Designing a minibinder against a bacterial response regulatory domain

This site posed a problem of mixed chemistry. Its helices and loops placed leucine, isoleucine and phenylalanine side chains close to several acidic groups and a lysine. Burying a greasy group is generally favorable, while burying a charge without a partner is costly, and here the two kinds were neighbors. The target was a bacterial response regulatory domain-containing protein, and the binder had 65 residues. Every structure and binding outcome described here was computed, and none was measured.

Target sequence: MKVLLVEDDAGLREGMAELIAEQTPVREAGSVAEALRVLQEESFALVLTDLRIGDSGGGGRIILEAARKRLQPVAIVSASSAEEVVRVLRPHEPDAVLSKPFQIEDMMLLVERFVRLRRDVERLAAGSVPPEDSWTTEPTTGLRLSQRPDGSLWMRLAPGASHRPPVSQGRAALVVEGSLEVDGERRGRDHYFYLAAGPRELRSHEGCLAVSLPLDA

Starting binder sequence: MWELLEYYRRGDKEVWVYFRASGDRIFARIIYRRGSREYTFWFRSKKDEEKLIRKAFRFARKLIR

Here is the predicted structure of the unmutated complex.
Amino acid sequence: MKVLLVEDDAGLREGMAELIAEQTPVREAGSVAEALRVLQEESFALVLTDLRIGDSGGGGRIILEAARKRLQPVAIVSASSAEEVVRVLRPHEPDAVLSKPFQIEDMMLLVERFVRLRRDVERLAAGSVPPEDSWTTEPTTGLRLSQRPDGSLWMRLAPGASHRPPVSQGRAALVVEGSLEVDGERRGRDHYFYLAAGPRELRSHEGCLAVSLPLDA
Amino acid sequence: MWELLEYYRRGDKEVWVYFRASGDRIFARIIYRRGSREYTFWFRSKKDEEKLIRKAFRFARKLIR
Repeated sequence: MKVLLVEDDAGLREGMAELIAEQTPVREAGSVAEALRVLQEESFALVLTDLRIGDSGGGGRIILEAARKRLQPVAIVSASSAEEVVRVLRPHEPDAVLSKPFQIEDMMLLVERFVRLRRDVERLAAGSVPPEDSWTTEPTTGLRLSQRPDGSLWMRLAPGASHRPPVSQGRAALVVEGSLEVDGERRGRDHYFYLAAGPRELRSHEGCLAVSLPLDA
Repeated sequence: MWELLEYYRRGDKEVWVYFRASGDRIFARIIYRRGSREYTFWFRSKKDEEKLIRKAFRFARKLIR
């Protein structure tokens, strides 16, 4: 599982990439343009970017927006407080912030958390579907849920059904059967995606079974 | 308590390399300033001081380039 590291300071980027590579493969980008190109080519367990990349210093916002469209999680590295980062990035909210003074251990733990989260949801998606008696019954909405003791949430949507959850915490997710549209972005069987915190719109034309696991499960 | 091992300065970049032993763990801390930005990096090891110090200095030299 790969991490994208975006940092325009070449020495810092190379040093950080070397440390992250001890845990997981790393793709490096030194500019906004390169990061956008790479995001079109690959999917990542985490996009880790400095807030101020590029000519105007607004590059982190551009990268966050691009990763959001591709349903990938984003962590922002910033010299500013987390509160200020969130304010600058509205209406978008990053999935994590490493703010000044950020420590390399915190970065490494964050990377490990997202990589493990993706691995765990992939393992769940390949495993057994929850037993029938664990599912909610909801006769009028076409939505059924099964919340499991391991923290996973399984969702079944009937054809044409939709669900608008208030996602309180980001979740790694996979479609096990059928397909799902997340805020207009389609995901089919076995395609990993990250369901960001906030109001989300989930819709399935053909029906789906999906599983998700929260970041802090 | 942290011991300063090295200080580097080049242009608007500054790097401090600190060392500390605590119990059975050994730590290096690097502070990197570039203009108005400041980053702190921690490296830890169990009892391989030379390897930790080499890793910390390798990282610091990349920063100061």

The starting binder faced the site mainly with its third and fourth strands and its helix. Each round made one or two replacements in the running best, initially the starting design.

Round 1 changed the binder's Trp42 to Tyr and Lys62 to His. Trp42, on the fourth strand, had rested against target Gln103, while Lys62, on the helix, had touched target Gly15 and formed a salt bridge with Glu18. In this variant, the predicted binding was stronger than in the running best, and both replacements were kept. Tyr42 lay against target Pro101 and Gln103, and its backbone hydrogen-bonded to the backbone of Phe102 and Ile104. His62 lay along target Glu14, Gly15 and Glu18, with a hydrogen bond to Glu18. The smaller ring at 42 may have let the strand settle closer, and histidine may have fitted the flat patch at the glycine, but neither could be credited separately.

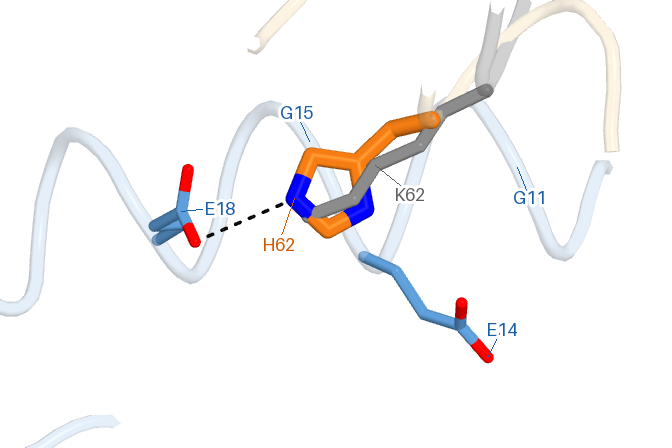
Binder Lys62 to His beside target Gly11, Glu14, Gly15 and Glu18, with the old side chain gray, the new one orange and target residues blue. Throughout, dashed lines are the polar contacts of just the one model drawn; the text goes by what most predictions agree on, which may be fewer bonds.

Round 2 changed Arg34 to Lys on the third strand, where the arginine had formed a salt bridge with target Asp9. The binder bearing Lys34 was predicted to stick about as well as the running best, which stayed unchanged. Lysine made the same bridge, suggesting that either positive group could serve.

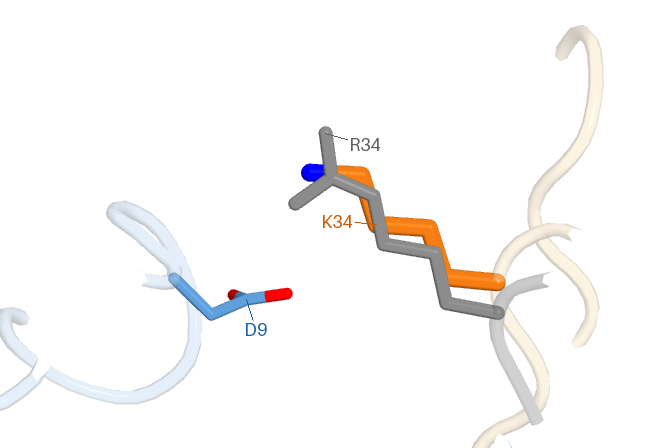
Binder Arg34 to Lys beside target Asp9.

Round 3 combined Arg34 to Gln with His62 to Lys. Arg34 had paired with target Asp9, and His62 had covered target Glu14, Gly15 and Glu18. If tested, this variant would be expected to come out far behind the running best, and it was dropped. Neutral Gln34 only grazed Asp9, and Lys62 kept just the contact with Gly15. Polar links disappeared at both positions, and either loss could have contributed.

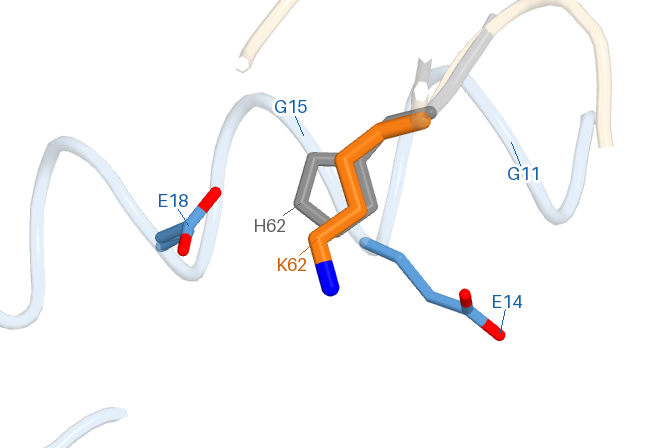
Binder His62 to Lys beside target Gly11, Glu14, Gly15 and Glu18.

Round 4 tried Phe41 to Asp and His62 to Asn. Phe41, on the fourth strand, had nestled among target Leu12, Phe102 and Ile104, and His62 had lain against the target helix, hydrogen-bonded to Glu18. The pair greatly weakened predicted binding and was discarded. No reliable arrangement of the complex emerged. Putting a carboxylate among hydrophobic side chains was a likely cause, although losing the histidine may also have mattered.

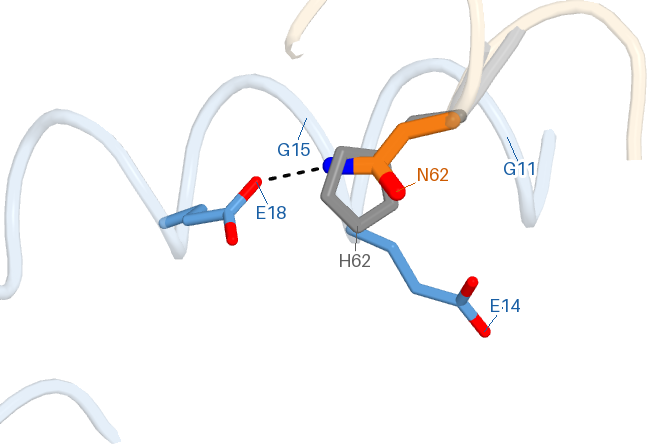
Binder His62 to Asn beside target Gly11, Glu14, Gly15 and Glu18.

Round 5 changed only Phe59 to Tyr, on the binder helix. The phenylalanine had pressed against target Gly15, Met16 and Leu19. Predicted binding fell far below the running best, so Phe59 stayed. The model could no longer place the binder with confidence. Since tyrosine adds only a hydroxyl, this spot probably lacked either the room or a hydrogen-bonding partner for it.

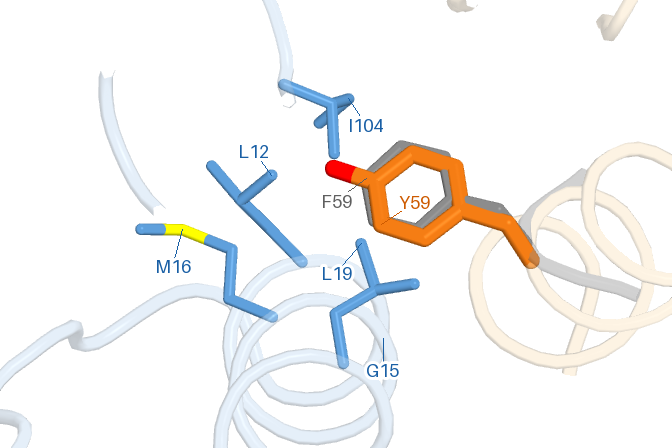
Binder Phe59 to Tyr among target Leu12, Gly15, Met16, Leu19 and Ile104.

Round 6 paired Arg34 to Gln with Arg65 to Trp at the binder's C-terminus. These arginines had formed salt bridges with target Asp9 and Glu14, respectively. Modelled binding in this variant was weaker than in the running best, and it was set aside. Gln34 again only skimmed Asp9, and Trp65 found no lasting contact, though binder Arg44 picked up target Gln103. Removing positive charges from beside an acidic surface plausibly explained the decline, with each replacement's share unknown.

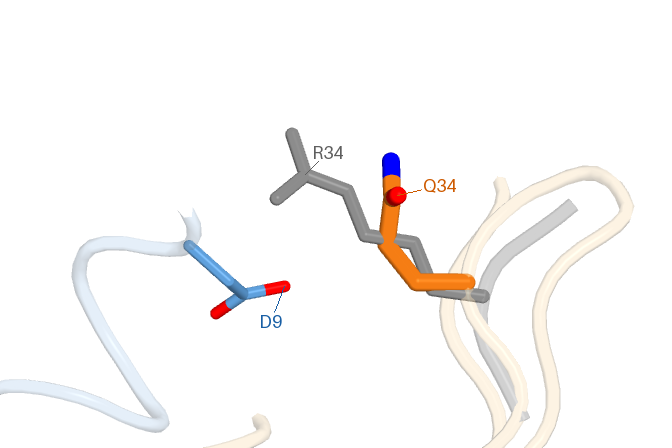
Binder Arg34 to Gln beside target Asp9.

Round 7 introduced Lys55 to Arg and Arg65 to Lys. Lys55, on the helix, had leaned on target Leu19 and bridged to Glu22, while Arg65 had paired with target Glu14. The binder bearing both was predicted to stick better than the running best and took its place. Arg55 retained the lysine's partners, whereas Lys65 only brushed Glu14. Elsewhere, binder Phe59 gained target Leu12 and binder Arg44 gained target Gln103. Arginine's longer reach may have let the helix seat more snugly, but the contacts did not establish which replacement helped.

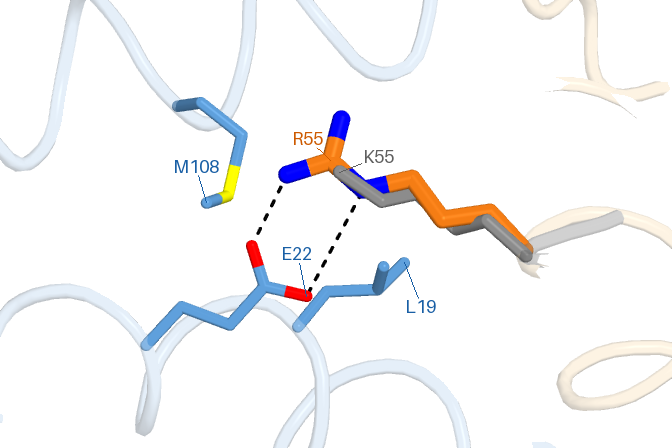
Binder Lys55 to Arg near target Leu19, Glu22 and Met108.

Round 8 made Arg34 to Lys and Arg37 to Lys. Arg34 had touched and bridged to target Asp9, and Arg37, on the fourth strand, had bridged to target Asp8. In a test, this variant would be expected to finish about level with the running best, so the arginines remained. Lys34 preserved its bridge, but Lys37 had no consistent partner. The link to Asp8 apparently contributed little.

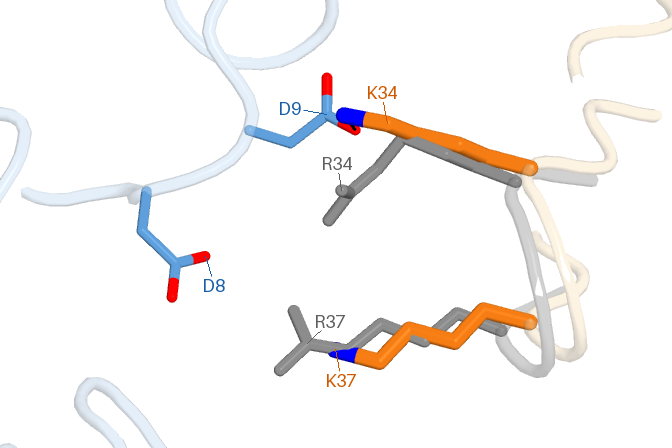
Binder Arg34 to Lys and Arg37 to Lys near target Asp8 and Asp9.

Round 9 changed Ser22 to Arg on the second strand, where the serine had made no regular contact with the target. This had essentially no effect on predicted binding and was not kept. The arginine made none either, so a positive charge this far from a partner seemed to offer nothing.

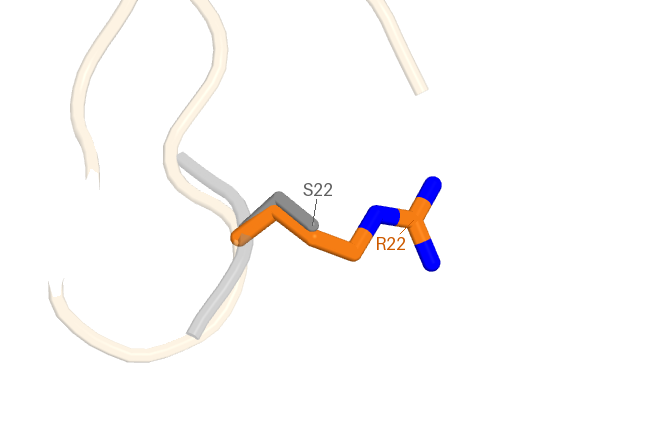
Binder Ser22 to Arg, with no target residue close enough to be drawn.

Round 10 combined Thr40 to Ala with Leu63 to Ile. Thr40, on the fourth strand, had sat against target Pro101, and Leu63, on the helix, against target Leu12. Computed binding went down relative to the running best, and neither was retained. Ala40 was only in marginal contact with target Pro101 and Phe102, as was Ile63 with target Gly11 and Leu12. Alanine is smaller than threonine, and isoleucine branches nearer the backbone than leucine, so either could have loosened the packing.

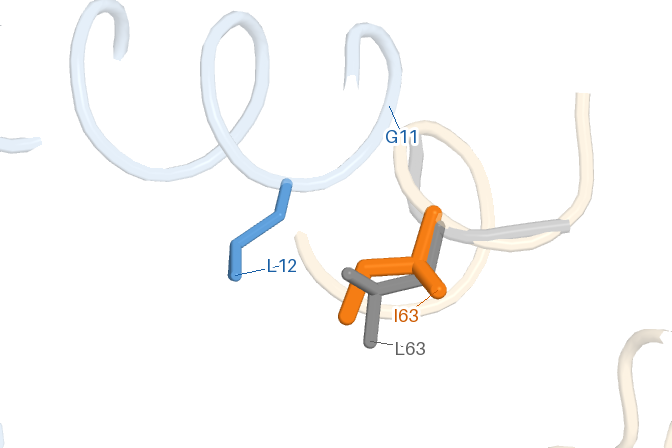
Binder Leu63 to Ile beside target Gly11 and Leu12.

Round 11 changed Tyr32 to Arg on the third strand. The tyrosine had lain against target Asp9 and hydrogen-bonded to it. In the Arg32 variant, predicted binding was weaker than in the running best, so the tyrosine stayed. Arg32 did form a salt bridge with Asp9, and binder Tyr39 and Phe43 gained target Lys100 and Leu19, respectively. However, Tyr39 lost target Leu12, and binder Phe41 lost target Phe102. Another charge at an aspartate already paired with Arg34 probably did not repay the disturbed packing.

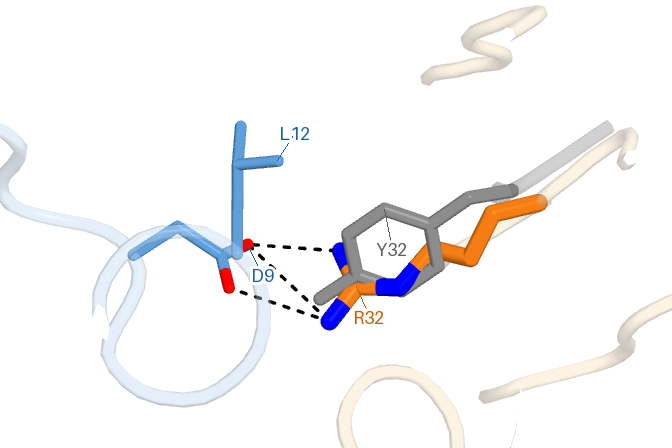
Binder Tyr32 to Arg near target Asp9 and Leu12.

Round 12 tried Phe41 to His and Phe43 to Glu, both on the fourth strand. Phe41 had contacted target Leu12, Phe102 and Ile104, and Phe43 had also touched Ile104. The binder bearing this pair was predicted to stick far worse than the running best and was dropped. Its position on the target became uncertain. Histidine kept a ring but made it polar, and glutamate added a charge, both plausibly poor matches for this oily patch.

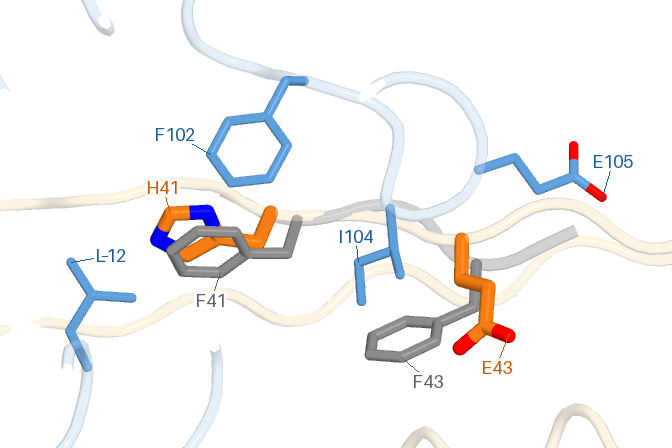
Binder Phe41 to His and Phe43 to Glu near target Leu12, Phe102, Ile104 and Glu105.

Round 13 made Leu63 to Tyr and Lys65 to Arg. Leu63 had rested on target Leu12, while Lys65 had just reached target Glu14. If tested, the pair would be expected to trail the running best by a wide margin, and it was not adopted. No dependable complex was obtained. Because Arg65 had been accommodated in earlier designs, suspicion fell on the bulky Tyr63, although it was never tried alone.

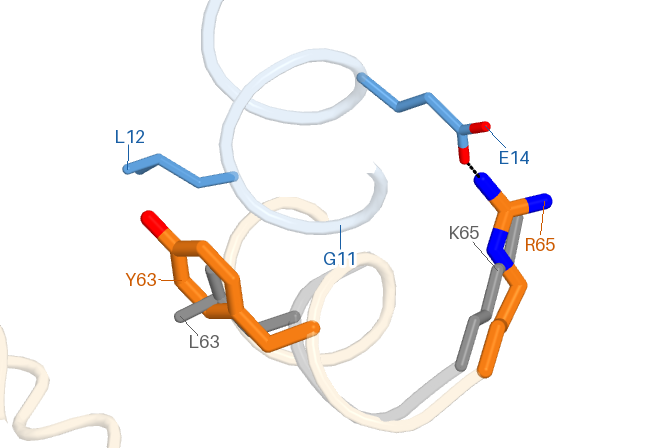
Binder Leu63 to Tyr and Lys65 to Arg near target Gly11, Leu12 and Glu14.

Round 14 changed Arg55 to Ile and Phe59 to Met. Arg55 had touched target Leu19 and bridged to Glu22, and Phe59 had spanned target Leu12, Gly15, Met16 and Leu19. Together these sharply weakened predicted binding and were discarded. Ile55 hardly reached Leu19, and Met59 touched only Gly15. Binder Arg58 took up a bridge to target Glu22, but this apparently could not offset the packing lost at both positions.

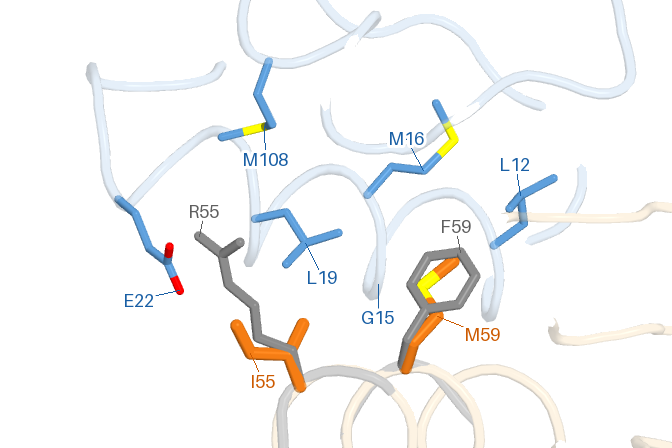
Binder Arg55 to Ile and Phe59 to Met near target Leu12, Gly15, Met16, Leu19, Glu22 and Met108.

Round 15 changed Tyr39 to Gly on the fourth strand, where the ring had leaned on target Leu12. Predicted binding was roughly flat against the running best, which was retained. Gly39 made no persistent contact. The ring thus seemed dispensable, perhaps because binder Phe41, Phe59 and Leu63 also covered that leucine.

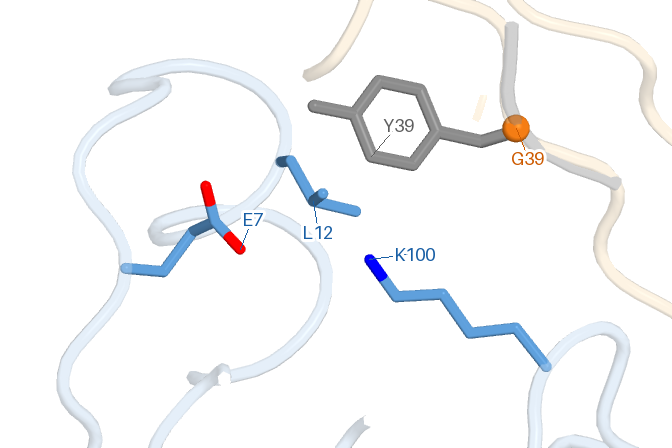
Binder Tyr39 to Gly near target Glu7, Leu12 and Lys100.

Round 16 combined Phe41 to Glu with Phe43 to Tyr. Phe41 had sat among target Leu12, Phe102 and Ile104, with Phe43 also against Ile104. In this variant, modelled binding was much weaker than in the running best, and both phenylalanines stayed. The binder had no well-defined placement. Every polar residue tried at 41 had coincided with this result, suggesting a need for a nonpolar side chain, though each had come with a second replacement.

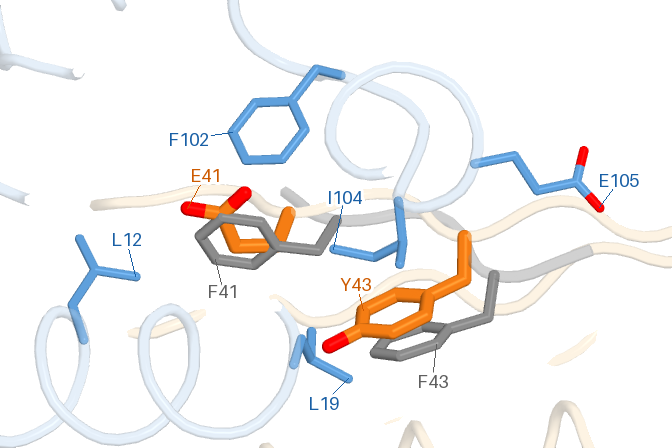
Binder Phe41 to Glu and Phe43 to Tyr near target Leu12, Leu19, Phe102, Ile104 and Glu105.

Round 17 changed Tyr39 to Asp, again replacing the ring that had touched target Leu12. The binder bearing Asp39 was predicted to stick better than the running best, and the replacement was kept. Asp39 formed a salt bridge with target Lys100. Since removing the side chain with glycine had made little difference, the gain probably came from this new charge pair.

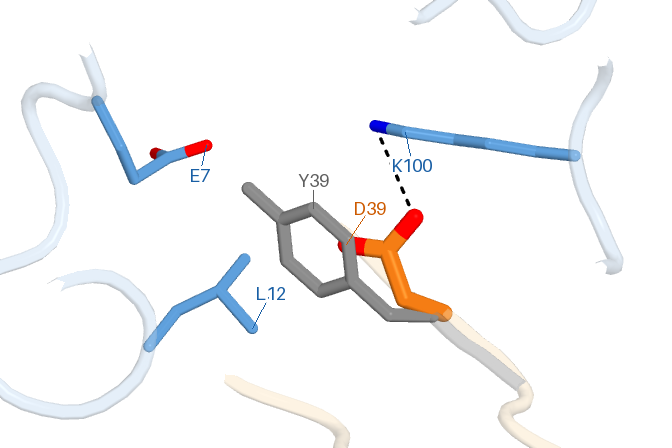
Binder Tyr39 to Asp near target Glu7, Leu12 and Lys100.

That variant was the best overall, carrying Tyr39 to Asp, Trp42 to Tyr, Lys55 to Arg, Lys62 to His and Arg65 to Lys. Its predicted binding was far better than the starting design's, and its interface was modelled with confidence.

Final binder sequence: MWELLEYYRRGDKEVWVYFRASGDRIFARIIYRRGSREDTFYFRSKKDEEKLIRRAFRFARHLIK

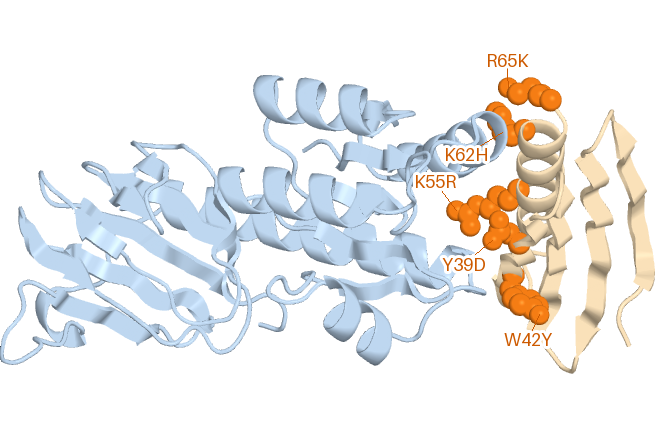
The whole final complex, with the target pale blue, the binder pale orange and side chains that differ from the start as orange spheres.

The predictions favored a close-fitting nonpolar center, with binder Phe41, Phe43, Phe59 and Leu63 covering target Leu12, Gly15, Met16, Leu19, Phe102 and Ile104. Phe59 had the most direct support, since an added hydroxyl alone was very costly, while evidence for the others came from paired replacements. Alongside, the favored design set binder Thr40 and Tyr42 against target Pro101, with backbone hydrogen bonds from Tyr42 to target Phe102 and Ile104 and from binder Arg44 to target Glu105.

Around that center, the predictions favored polar groups matched to specific partners. Target Asp9 suited tyrosine at binder position 32 and arginine or lysine at 34, and target Lys100 suited aspartate at 39. Along the target helix, the best model paired Glu22 with binder Arg55, Glu18 with binder Arg58 and His62, and Glu14 with binder Lys65. Positions 22 and 37 seemed to matter little. The changes to avoid, on these predictions, were polar or charged groups in the center, altered size or branching of its side chains, removal of the charge facing Asp9, and a new salt bridge gained at the expense of packing.